Interviewer: How does a small helical binder grip a site made largely of aromatic rings and leucines, with few charges to pair with? The target is a lipocalin/cytosolic fatty-acid binding domain-containing protein from Halteria grandinella.

Its sequence is: MRAILATSVILSALLSTASATWSFGGCQSPNTKSSFDVDQYIGSWYEAARDSKIIFEYGDCVQARYDWKSDTVVRVRNSQVNPKTGNIDAVDGSATCKDNGICKVGFFLFRNGDYRVVDTDYTNYAVVYGCSSYFFGLFKSENVWILSRAKNIDPTVLSNAETIITTELPEYALSNLYYTDHSASCIYKTY

The starting 64-residue minibinder is: MEEEFEMTDEYVEYLEKFAEDSPEEFFAVLEGLKEIKDKVSGLKKDAAEKIIAAMEEIAAERFQ

Co-folded model of the target and the binder:
């Protein structure tokens, strides 16, 4: 317990999949976005929903910003508003992606988190899955995100993203999601 | 009677290596197992309880 508390900030990337929704069984194998085009995925995304158990996401007004860092590496900048301070808390990392939408995301040089783009239309939404399995596939920790280009996701777009989750990730209950607030009082990093 | 999970030497070795290599993640997993053991029954609950017990024993030996 003390070791976890002492390293909570440093462990944000290390705990991304280890501190989410726990269940028995191995990671699911959803279909992912075919011919995934990172150029179209670049820019700002706003979190419409996240797994409610993610320990490193504790705020609202959540934004992910993706920019090319090099020909093959994407810069990842995630931010949220800290409910205790009212200020923006942000972390900086990197990602590499395959053309089937399976990416590895790292924060601090020694971490590769699982980031699978289940589906996206690039201009409205993305459904993202991350998973870690433990003990020879006996149990797992699952993250699901719904990302939106708009700060307040259109309800029809949200409903479509939820259907993708129930279709492609049948073991994941929608009740595990926290729907992120993007009220008028939100502040965001400018990119 | 045959509703028991067996904690083998291989499983203990896995947990010991886990604690050595990634102690922060080891404790995160331990807390996760504590959450799910109360949501399952039968063999799944037995497995969770035995794995938790082994992890707590390893933690006591290694991190105290």

Designer: Such a surface calls for nonpolar side chains shaped to fit it and exclude water. The structures and binding effects we discuss are computed, so they are plausible estimates rather than measurements. Each round edits the template, meaning the best design so far.

Interviewer: We begin with Gly32Arg in the binder's second helix and Lys44Asn in its third. What happens?

Designer: The pair is predicted to bind much more weakly. Gly32 grazes target Trp22 and Lys44 rests against target Phe24, but the variant has no reliable placement. Arginine may crowd the tryptophan, or asparagine may miss the packing that lysine's longer chain supplies.

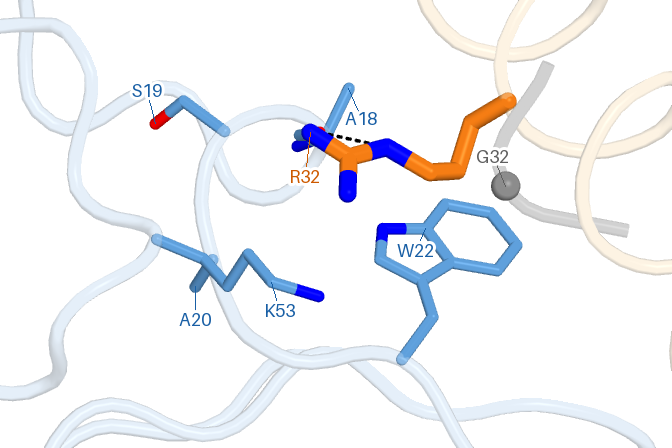
Gly32Arg near target Trp22 and Lys53, with the old side chain gray, the new one orange and target residues blue. These views use one predicted model apiece and draw its polar contacts as dashes; the description keeps to bonds found in a majority of the models.

Interviewer: What about Glu35Ala in the second helix, with Lys44Ile and Ile51Asn in the third?

Designer: Together they are expected to hurt badly. Glu35 only skims target Trp22 and Lys53, while Lys44 meets target Phe24 and Ile51 meets target Phe135. No trustworthy complex emerges afterward. Polar asparagine beside an aromatic ring is one suspect.

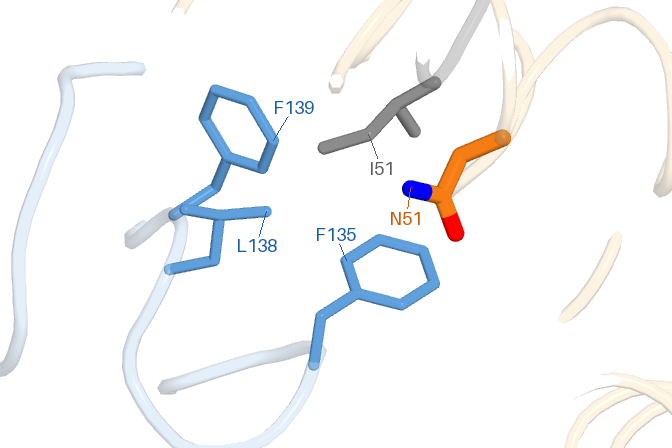
Ile51Asn with target Phe135, Leu138 and Phe139.

Interviewer: And Met7Arg in the opening loop, Tyr11Phe in the first helix, and Glu35Arg?

Designer: Weaker binding is predicted. Met7 brushes target Phe135, and Tyr11 lies against that ring and target Phe136. The edits add positive charge and remove a hydroxyl, but the new arrangement is too uncertain to show which matters.

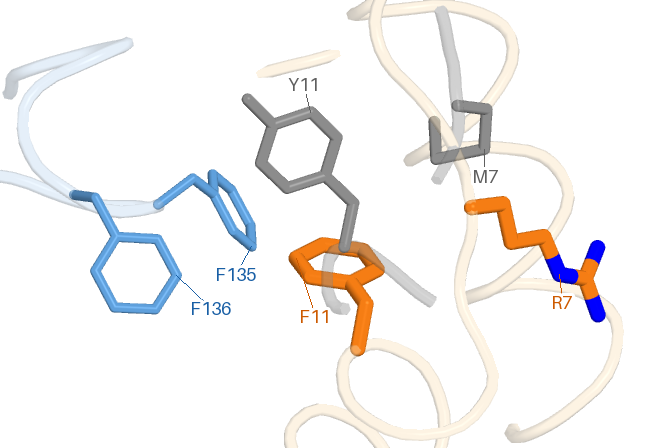
Tyr11Phe and Met7Arg beside target Phe135 and Phe136.

Interviewer: Suppose Ile51Asn comes with Lys44Ser.

Designer: That is expected to hurt greatly, and no dependable binding mode appears. Small polar groups replace the carbon chains against target Phe135 and Phe24, probably leaving both rings poorly covered. Neither edit is tested alone.

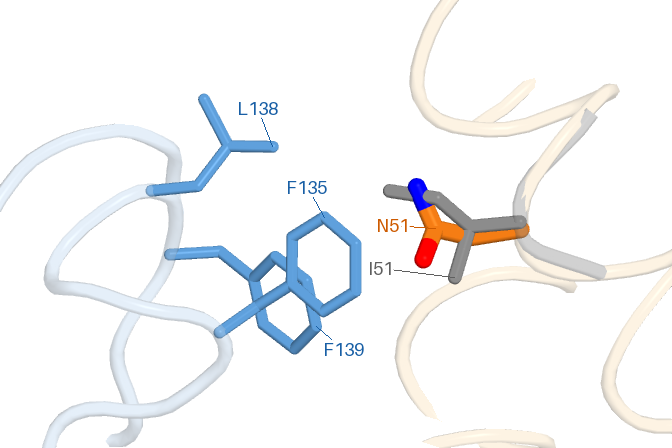
Ile51Asn near target Phe135, Leu138 and Phe139, with the variant laid onto the earlier pose.

Interviewer: How do Leu33Lys and Ile36Val fare in the second helix?

Designer: The variant is predicted to bind far more weakly. Leu33 touches target Phe139, and Ile36 spans target Trp22, Ser23 and Phe24. The new contacts cannot be trusted, but lysine could bury a charge and valine could leave a gap.

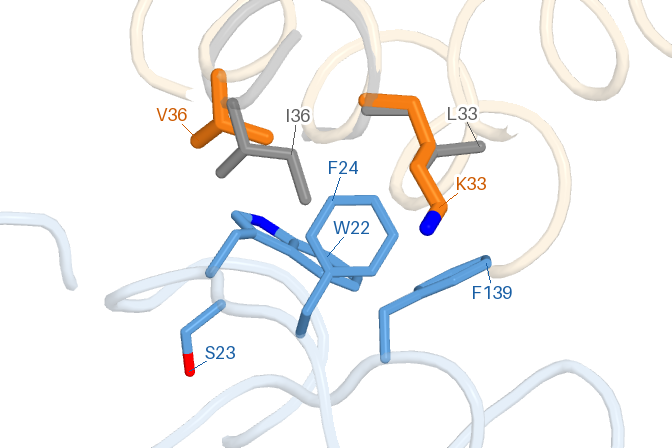
Ile36Val and Leu33Lys overlaid on the earlier pose, with target Trp22, Ser23, Phe24 and Phe139.

Interviewer: What does Val29Leu do in that helix?

Designer: Predicted binding is about the same, so the starting design remains the template. Valine touches target Trp22, Tyr134 and Phe139. Leucine gives up the tyrosine while binder Ile51 picks up target Phe139, perhaps an even trade.

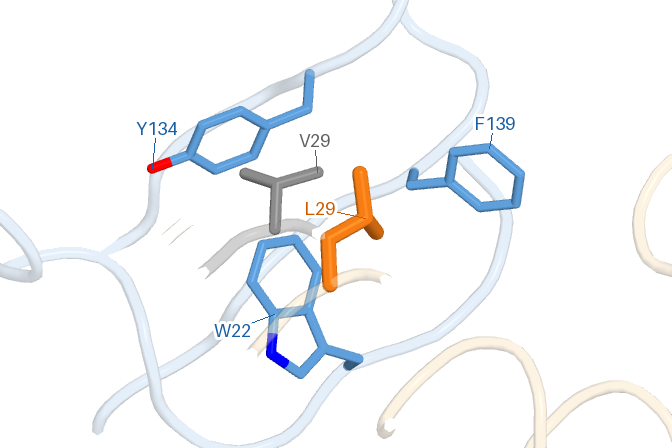
Val29Leu among target Trp22, Tyr134 and Phe139.

Interviewer: And Ile36Leu?

Designer: This design is predicted to bind much more tightly and becomes the template. Both isomers contact target Trp22, Ser23 and Phe24, so the partners alone don't explain it. Leucine branches farther from the backbone and generally suits helices better, which may let it settle more comfortably against the rings.

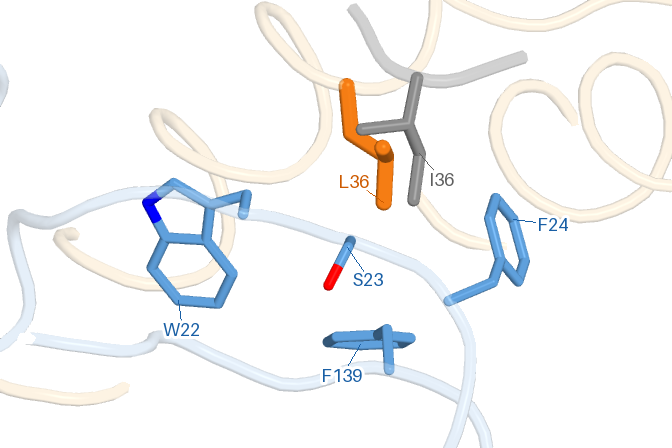
Ile36Leu with target Trp22, Ser23, Phe24 and Phe139.

Interviewer: The next round combines Ala28Trp, in the second helix, with Lys44Val.

Designer: Expect that to hurt considerably. Ala28 just reaches target Ser16, Ala18 and Trp22, whereas tryptophan lies against target Ser19, Ala20 and Trp22 and hydrogen-bonds to Ser19. Val44 keeps target Phe24, and Leu36 adds target Phe139. These contacts don't account for the loss, though tryptophan's bulk or valine's poor fit to a helix might.

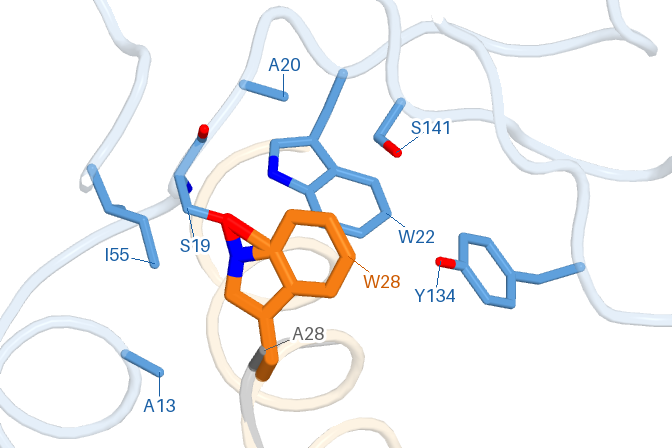
Ala28Trp with target residues including Ser19, Ala20 and Trp22.

Interviewer: What about Glu25Tyr, early in the second helix?

Designer: Much weaker binding is predicted. Glu25 both rests against target Tyr134 and hydrogen-bonds to it, and with tyrosine there the binder cannot be placed convincingly. I infer that the carboxylate provides a polar anchor that a bulky ring cannot reproduce.

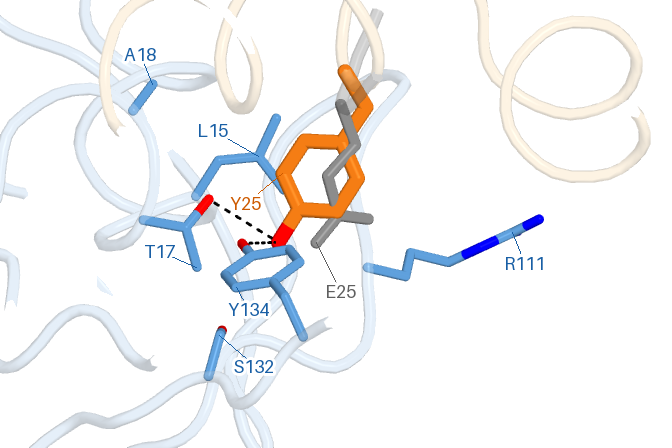
Glu25Tyr with target residues including Ala18, Arg111 and Tyr134.

Interviewer: And next door, Glu24Phe?

Designer: It makes little predicted difference, and the template stays. Glutamate touches target Ser12, while phenylalanine meets target Leu14 instead. Exchanging one peripheral contact for another seems to gain little.

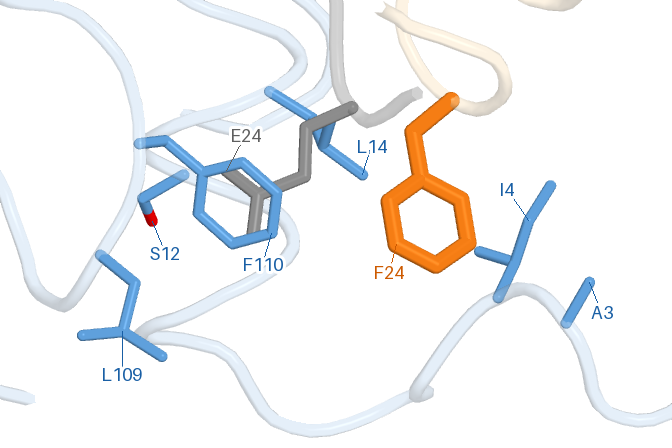
Glu24Phe with target residues including Ser12, Leu14 and Phe110.

Interviewer: What if Glu24Phe comes with Ala28Val and Lys44Glu?

Designer: The combination is expected to help, and all three enter the template. The binder's new Phe24 only grazes target Leu14 and Phe110. Val28 packs against target Ser19, where alanine makes only glancing contacts nearby, and Glu44 retains lysine's contact with target Phe24. Since Glu24Phe alone is neutral, the gain probably involves one or both of the others, perhaps through valine filling a small space.

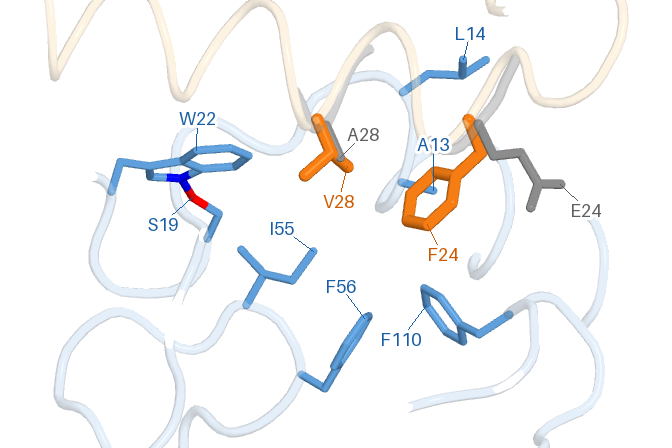
Ala28Val and Glu24Phe with target residues including Leu14, Ser19, Trp22 and Phe110.

Interviewer: Then come Val28Ala, Leu36Ile and Glu44Lys, each restoring a starting residue.

Designer: That variant is predicted to bind far more weakly. Position 28 loses its packing against target Ser19, position 36 loses target Phe139, and position 44 stays on target Phe24. This agrees with the earlier preference for Leu36, though the three effects cannot be separated.

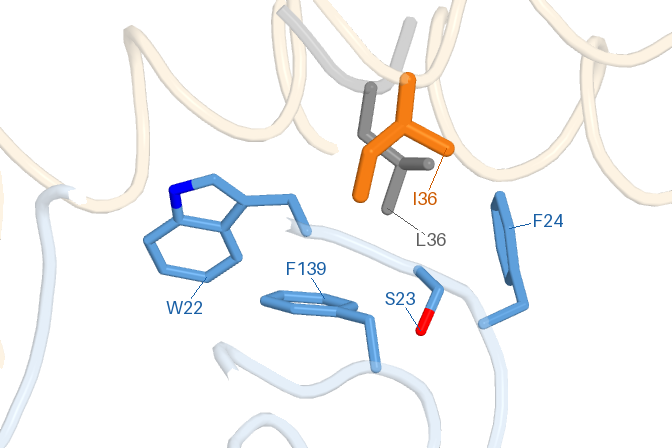
Leu36Ile beside target Trp22, Ser23, Phe24 and Phe139.

Interviewer: How about Ser22Asn, in the loop between the binder's first two helices?

Designer: The prediction hardly moves, so the edit is not kept. Neither side chain has a lasting contact with the target, and both are small polar residues suited to loops.

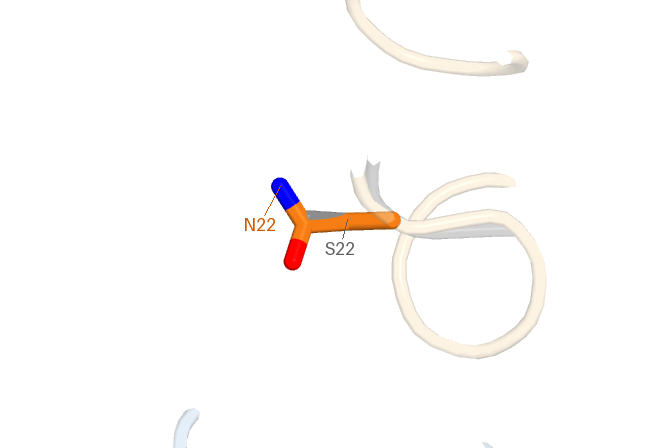
Ser22Asn, with the old binder laid onto the new pose and no target residue close enough to draw.

Interviewer: What does Tyr11Phe do by itself?

Designer: It is expected to hurt severely. Tyrosine touches target Phe135 and Phe136, but phenylalanine keeps only the former, and the binder shifts. Binder Tyr14 loses its hydrogen bond to the backbone of target Phe135, binder Phe5 leaves that residue, and binder Phe18 leaves target Tyr134. New contacts from binder Phe18 and Val29 to target Phe135, and from Ala47 to target Phe24, apparently don't compensate. The hydroxyl may help hold this region in register.

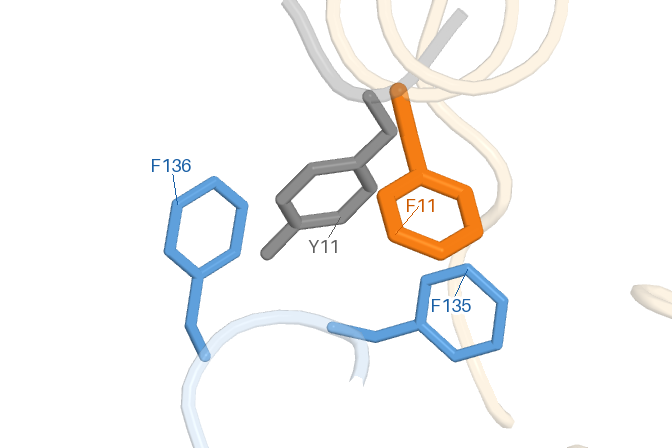
Tyr11Phe with target Phe135 and Phe136.

Interviewer: And Met1Leu at the binder's amino terminus, with Leu43Asn in its third helix?

Designer: Tighter binding is predicted, and both join the template. Leu1 reaches target Leu138, whereas methionine has no steady partner. Neither residue at position 43 holds a target contact. Elsewhere, binder Ala47 gains target Phe24, and binder Lys39 no longer sits close to the like charge of target Lys53. Added packing and reduced repulsion could both contribute, but neither edit can take sole credit.

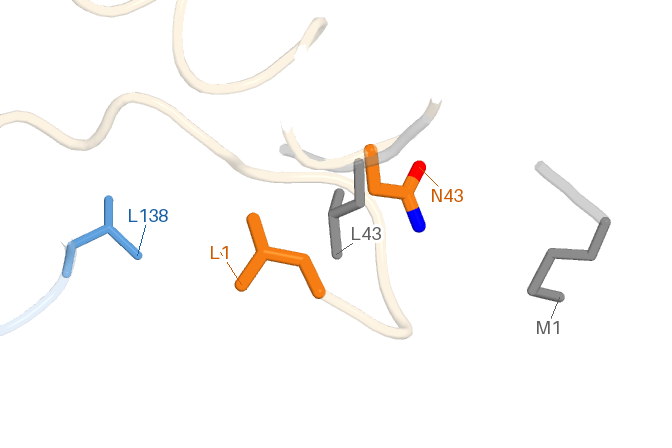
Met1Leu and Leu43Asn with target Leu138, the old binder laid onto the new pose.

Interviewer: What follows from Glu10Arg in the first helix?

Designer: Predicted binding is essentially unchanged, and the template stands. Glutamate only brushes target Phe136 and arginine has no consistent contact, so charge seems to matter little here.

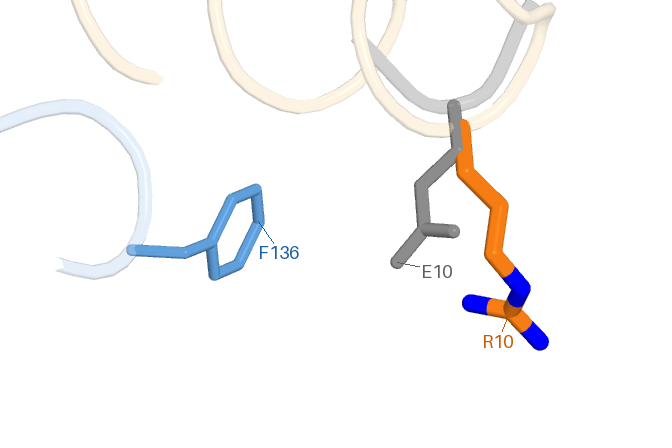
Glu10Arg near target Phe136.

Interviewer: Which design comes out best overall?

Designer: The one carrying Met1Leu, Glu24Phe, Ala28Val, Ile36Leu, Leu43Asn and Lys44Glu. It is predicted to bind much more tightly than the start, with a confidently modelled interface.

Its sequence is: LEEEFEMTDEYVEYLEKFAEDSPFEFFVVLEGLKELKDKVSGNEKDAAEKIIAAMEEIAAERFQ

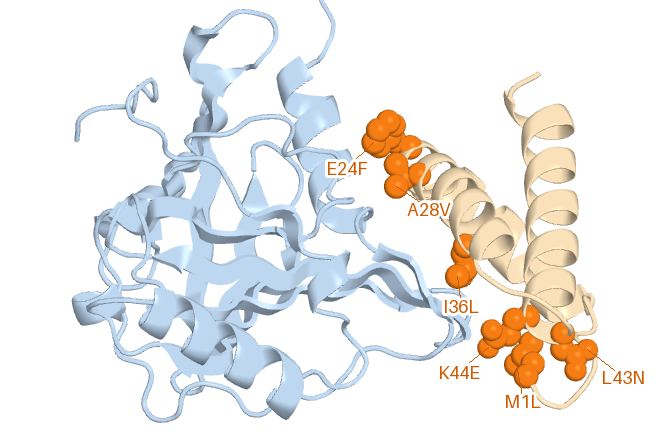
The whole final complex, with the target pale blue, the binder pale orange and side chains that differ from the start as orange spheres.

Interviewer: So what does this target want from a binder?

Designer: The predictions favor well-fitted nonpolar cover for its aromatic rings. The clearest preference is leucine over isoleucine at binder position 36, bridging target Trp22, Phe24 and Phe139. Binder Val29 and Leu33 also meet target Phe139, while Val40, Glu44 and Ala47 surround target Phe24. Binder Phe5, Tyr11, Tyr14, Leu15 and Ile51 gather around target Phe135, and binder Leu1 and Phe24 reach target leucines.

They also favor well-placed polar groups. Binder Tyr14 and Lys39 hydrogen-bond to the target backbone, Glu25 bonds to target Tyr134, and Glu35 forms a salt bridge with target Lys53.

They argue against removing the hydroxyl of Tyr11 or replacing Glu25 with tyrosine. Less certainly, because those edits come in combinations, they disfavor very bulky residues at binder positions 28 and 32, and charged or polar ones at 33 and 51.